# Nanobody replacements against a cupin type-2 domain

The surface the binder covers on this cupin type-2 domain-containing protein consists of strands and loops near the start of the chain, joined by a strand and short helices from near its end. It mixes aliphatic and aromatic side chains with a few charged ones.

Target: MAAQVFLKRGCVVASHRHESEQLTYILEGSLEFTLPSGKVRVGEGQVLVIPSNMEHGAMALEDTLDLDIFSPIREGWLTGQDHYLRRER

Starting nanobody: QVQLQESGGGLVQTGGSLRLSCKASGRTSSIRTMAWSRQAPGKQREFVASIWVVLGIAYYSGSVKGRFTVSRDNAKETVYLQMNDLKPEDSAVYYCAAMKYLTAGLSPGEADYWGRGTQVTVSS

Folding the sequences together gives this model.
Amino acid sequence: MAAQVFLKRGCVVASHRHESEQLTYILEGSLEFTLPSGKVRVGEGQVLVIPSNMEHGAMALEDTLDLDIFSPIREGWLTGQDHYLRRER
Amino acid sequence: QVQLQESGGGLVQTGGSLRLSCKASGRTSSIRTMAWSRQAPGKQREFVASIWVVLGIAYYSGSVKGRFTVSRDNAKETVYLQMNDLKPEDSAVYYCAAMKYLTAGLSPGEADYWGRGTQVTVSS
């Protein structure tokens, strides 16, 4: 799954984790990520790979446009109804 | 064709807590992001918080960081805003918004759907 996301300066991404590996590519601006290893600044044209289940959060240091790619897609991500279809079959 | 209905506003003292709810109804399957904005008298509407419907990733303005929590109950198609440690500057009409795209922030007029708003008043 891919999402293009705009974050206004000062916007905070709450710390969380998920099973999907995440690739974040900064198209414009910069984010400061908080990872278990410490803080990492990711600027325009740079990429950060967040491994599966790694805790992470971020703050927009300036108005930022990023591209987030999540792989693999976990159960229920495509629709809220995938489990219903499996159970009925 | 999506309707948003906010509830939970009211009067609360400084340092208090309040929980807002926004129930979505109608053709909600196209909604990707739900958000909260607020507007105080004489000010422009400002972004407060948003959440991605499927992944549950939450975004906050710097002004509410650490005090507010947005969450979603997918079964009820309801988004909540838990507001803790409220301050007089948090007094505003709080609006629920929904978007057909994934986004973190919201400028005034960017949402596909808006609620009517609910008043929050924080007294000193």

Residues are numbered sequentially along each chain, without an antibody numbering scheme. All structures and binding effects here come from computation, not experiment. Each mutant is built on the incumbent, the best design so far, and compared with it. The first incumbent is the starting nanobody, which has no reliably predicted pose.

## I57L

The binder's I57 lies in CDR2, with no contacts that can be assigned. The predicted affinity of I57L comes out behind the incumbent's. Leucine moves the side-chain branch outward and keeps the size, but the pose stays uncertain and offers no explanation. I57 remains.

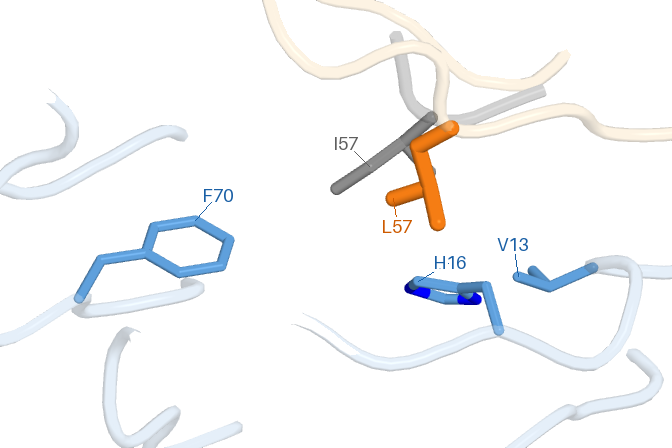
I57L near target V13, H16 and F70, with the old side chain gray, the new one orange and target residues blue. Only one of the repeated predictions is pictured each time, with dashes for its possible hydrogen bonds; the discussion ignores those that don't recur across predictions.

## I57F/Y59F

These CDR2 replacements add a ring at 57 and remove a hydroxyl at 59, where neither old residue has a known partner. Modelled binding is impaired. The complex is still unresolved, the two effects cannot be separated, and both replacements are dropped.

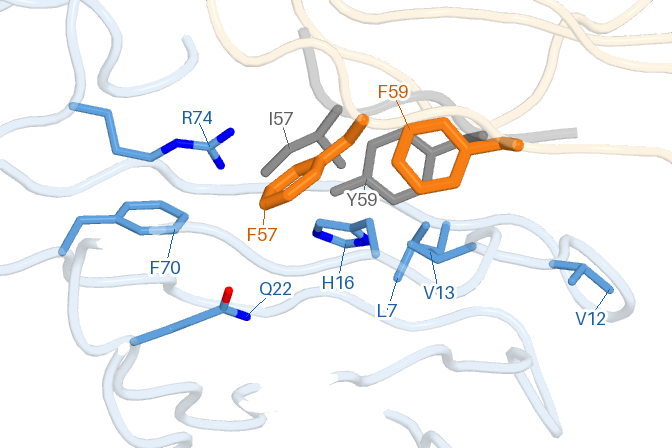
I57F/Y59F with target residues including L7, V13, H16 and F70.

## I57K/Y59W

The same two positions, still without defined contacts, take a positive charge and a larger ring. This mutant may well bind less tightly than the incumbent, by prediction. No dependable pose emerges to show whether charge or bulk is responsible, and neither is kept.

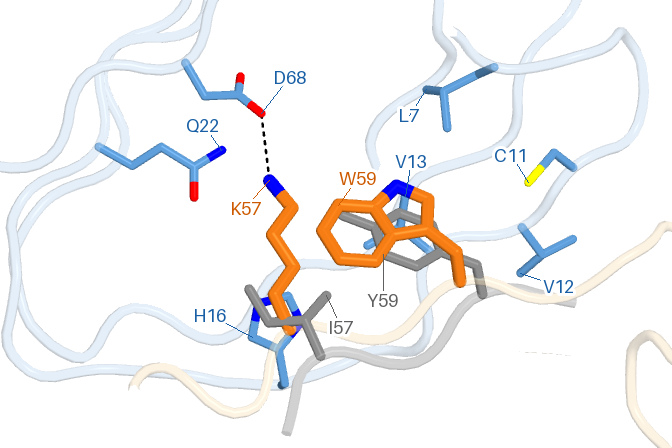
I57K/Y59W with target residues including L7, V13, H16 and D68.

## Y101S

In CDR3, Y101, whose contacts are also undefined, gives way to a small polar residue. The computed association is favored over the incumbent's. A credible pose now appears, although S101 makes no consistent contact with the target. Removing the ring perhaps lets the loop settle against the surface. Y101S is carried forward.

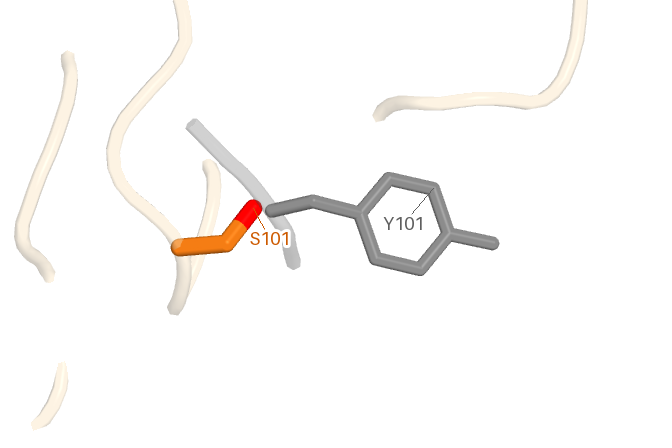
Y101S, with no target residue close enough to draw.

## T103Y

T103, in CDR3, has no lasting contact with the target. The binder with T103Y is predicted to underperform the incumbent. The pose becomes uncertain again, which may mean that the loop in its present form cannot accommodate a ring here. T103 stays.

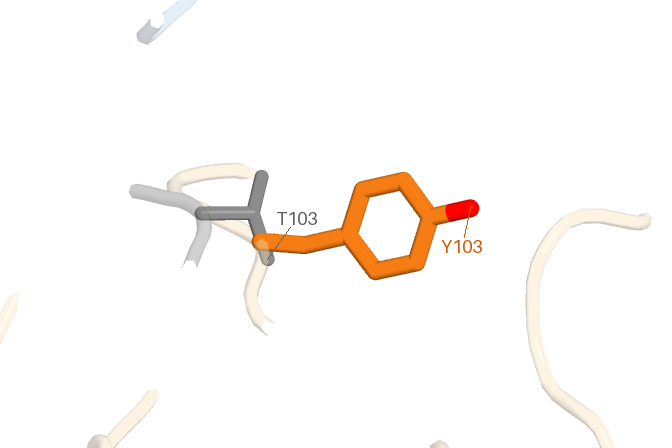
T103Y, with no target residue near enough to show.

## L102V

L102, in CDR3, rests against target M1 and A3. Note on L102V: predicted binding goes up. The pose shifts, and V102 packs against target V5 while its backbone hydrogen-bonds to that of target F6. The binder's A104 also gains a backbone bond to F6, whereas its W52 and V54 lose their packing on target V5 and E75, respectively. Valine favors an extended backbone, so it plausibly helps CDR3 pair with the target strand. This mutant becomes the incumbent.

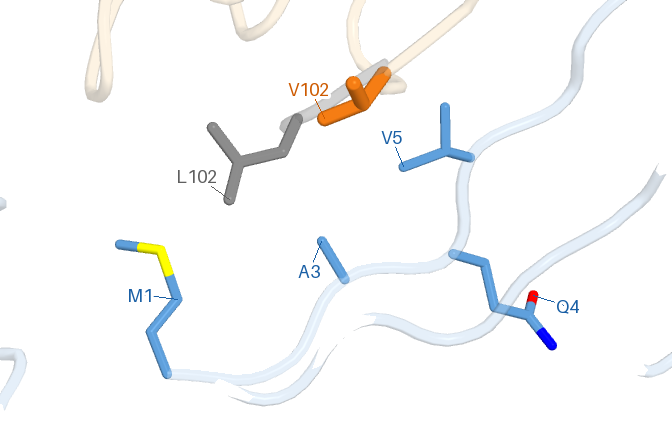
L102V beside target M1, A3, Q4 and V5.

## V54G

V54, in CDR2, only grazes target M1. Without this side chain, predicted affinity comes out about even with the incumbent's. The pose moves, G54 brushes target E75, G76 and T79, and the binder's L55 loses its packing on M1. The valine seems to contribute little at this stage, but with no clear gain it stays.

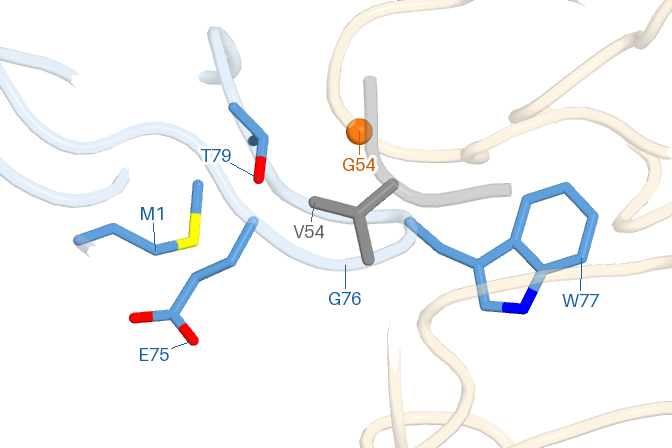
V54G with target M1, E75, G76, W77 and T79.

## S30F

S30 sits in CDR1 and has no regular partner on the target. Computed binding under S30F is essentially preserved. F30 finds no partner either, which probably explains the indifference to a much larger side chain. The incumbent is unchanged.

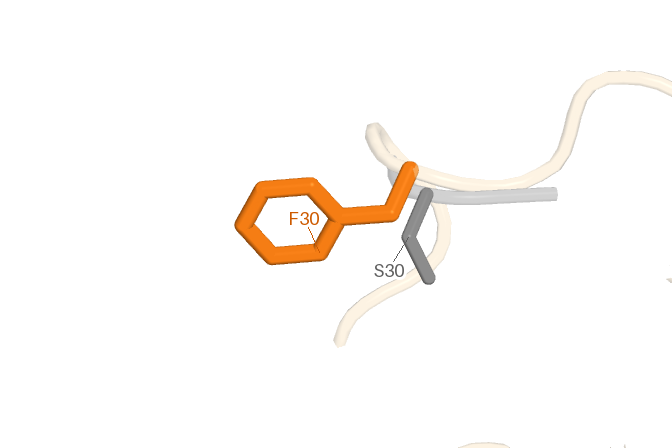
S30F, with no target residue within drawing range.

## Y59L/S107Y

Y59, in CDR2, lies across target V5, L7 and V13, while S107, in CDR3, hydrogen-bonds to target K8. The prediction is that this mutant may well bind less tightly than the incumbent. In a shifted pose, L59 keeps L7 and V13 but misses V5, and Y107 trades the K8 bond for packing on target F6. The binder's W52 regains V5, but its A104 loses the backbone bond to F6. The lost hydrogen bonds may outweigh the new packing, though neither replacement can be singled out. Both are discarded.

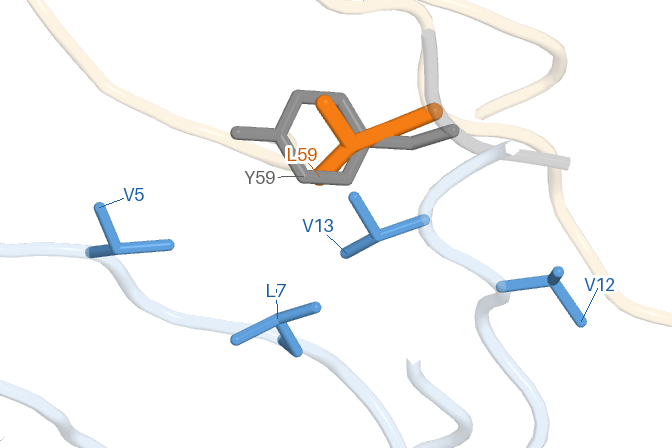
The Y59L replacement with target V5, L7, V12 and V13.

## S30F/T103Y/L106I

S30 has no stable contact, and in CDR3, T103 and L106 lightly touch target F6 and K8, respectively. For this mutant, the modelled association is favored over the incumbent's. Y103 now packs against F6, as does the binder's S101, while its I57 loses target F70. F30 still has no partner and I106 only skims K8.

Aromatic packing on F6 is a plausible source of the gain. T103Y was unfavorable beside L102, so the pose adopted with V102 may make room for the ring, but this mutant does not isolate that effect. All three replacements are carried forward.

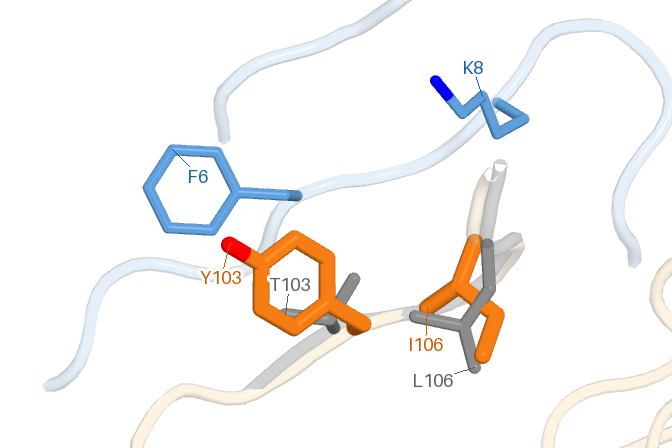
T103Y and L106I beside target F6 and K8.

## A58P/Y103F

A58, in CDR2, forms a backbone hydrogen bond with target A14, and Y103 packs against target F6. The binder with A58P/Y103F is predicted to underperform the incumbent by a wide margin. No trustworthy pose remains. Proline lacks an amide hydrogen and restricts the backbone, so it could disrupt the pairing with A14, although the missing hydroxyl at 103 may also matter. Neither is kept.

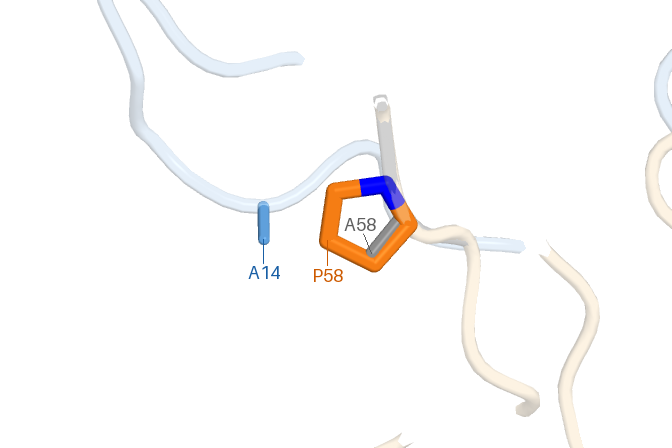
The A58P replacement next to target A14.

## Y59L

In the current incumbent, Y59 contacts target V5 and V13. Note on Y59L alone: computed binding goes down sharply. L59 touches target L7 and V13, and the pose shifts. The binder's S101 loses F6, its V102 slides from V5 to A3, its W52 moves from M1 to V5, and its I57 regains F70. The broad tyrosine ring apparently holds the binder in a register that leucine cannot maintain. Y59 stays.

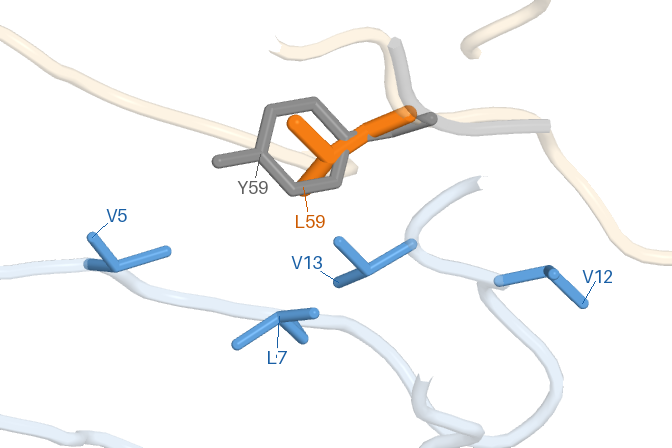
Y59L among target V5, L7, V12 and V13.

## S101V/V102T

S101 lies against target F6, and V102 packs against target V5 and bonds to the F6 backbone. The mutant's predicted affinity comes out far behind the incumbent's, and its pose is unreliable. Threonine has valine's shape but would put a hydroxyl against nonpolar V5, while valine at 101 could crowd F6. Either might be responsible, and both are dropped.

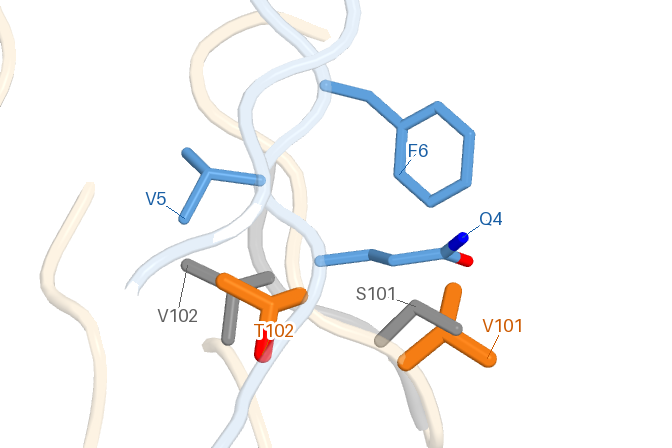
S101V/V102T laid onto the earlier design's pose, with target Q4, V5 and F6.

## V53T/E110D

V53, in CDR2, makes no persistent contact, and E110, in CDR3, forms a salt bridge with target K8. Modelled binding is improved. D110 keeps the bridge, T53 remains without a partner, and the binder's Y59 loses target V5. The shorter acid might hold K8 with less flexibility, but the contacts do not explain the gain or assign it to either replacement. Both enter the incumbent.

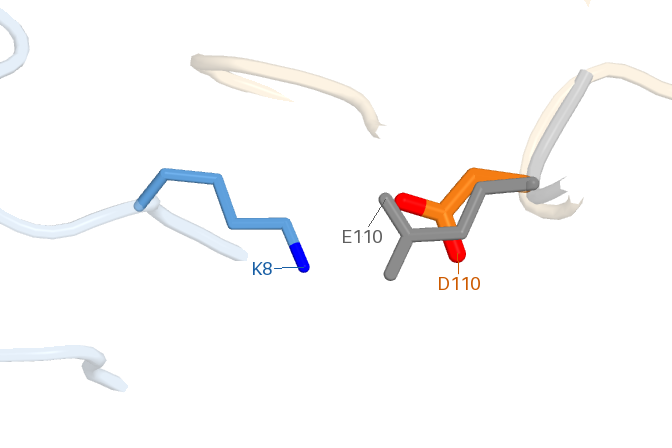
E110D and target K8, with the old binder laid onto the new pose.

## S107A

S107 now has only a glancing contact with target K8. Taken alone, S107A may well bind less tightly than the incumbent, according to the model. A107 has no consistent target contact. The serine hydroxyl, which bonded to K8 in an earlier design, probably still helps near this charge, so it is retained.

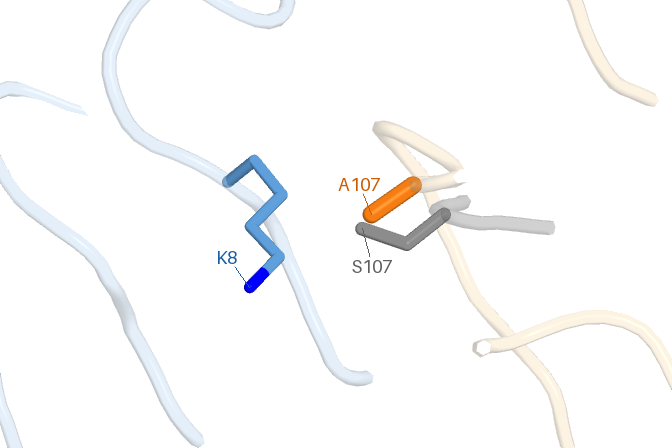
S107A near target K8.

## V102L

V102 packs against target V5 and hydrogen-bonds to the F6 backbone. With leucine restored, the predicted association is strongly disfavored relative to the incumbent's, and the pose can no longer be trusted. This agrees with the earlier gain from L102V and suggests that the site needs a compact, strand-favoring residue. V102 stays.

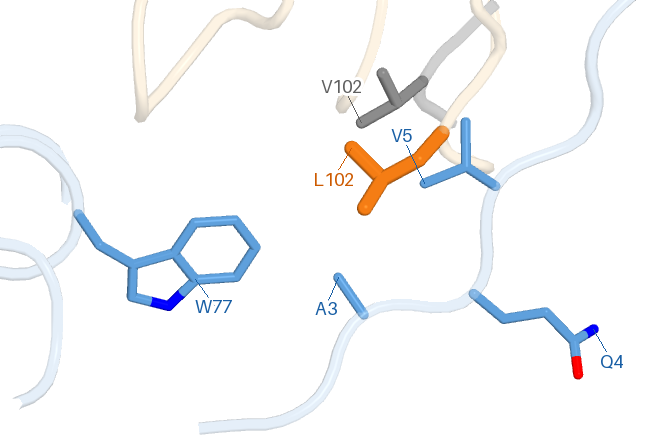
V102L with target A3, Q4, V5 and W77.

## The resulting design

The best design overall carries S30F/V53T/Y101S/L102V/T103Y/L106I/E110D. It is predicted to bind far better than the starting nanobody, with a confidently modelled interface.

Final sequence: QVQLQESGGGLVQTGGSLRLSCKASGRTSFIRTMAWSRQAPGKQREFVASIWTVLGIAYYSGSVKGRFTVSRDNAKETVYLQMNDLKPEDSAVYYCAAMKSVYAGISPGDADYWGRGTQVTVSS

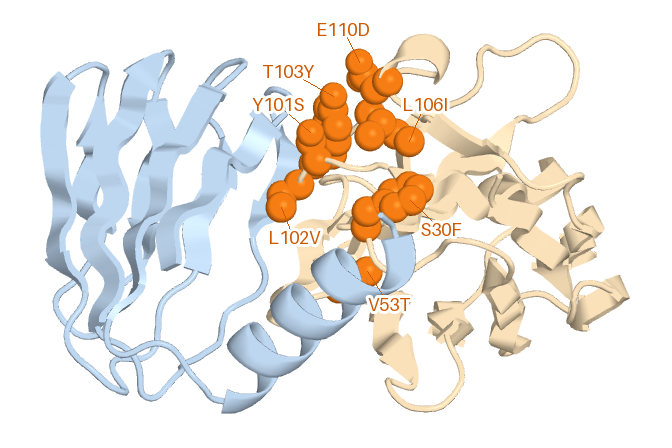
The whole final complex, with the target pale blue, the binder pale orange and side chains that differ from the start as orange spheres.

## What this target wants

The predictions favor a binder that pairs with the target's exposed backbone. In the final model, binder V102 bonds to target F6, A104 to F6 and K8, A58 to A14, and framework Y60 to V12.

In CDR3, they favor a small residue at 101 and valine at 102, against target V5. Tyrosine at 103 packs against F6, though it is favored only in combination with other replacements. Target K8 is suited by an acid at 110 and serine at 107.

In CDR2, the predictions favor isoleucine at 57, by target H16, and tyrosine at 59, by V13. Binder W52, V54 and L55 together cover the nonpolar patch of target M1, A3, F70 and W77. At the edges of the final model, binder S29 and F30 reach target E88, although S30F made little difference when tried alone.

The clearest things to avoid are leucine at 59 or 102, tyrosine at 101 and alanine at 107. Proline at 58 and threonine at 102 are also suspect, but each was tried only alongside another replacement.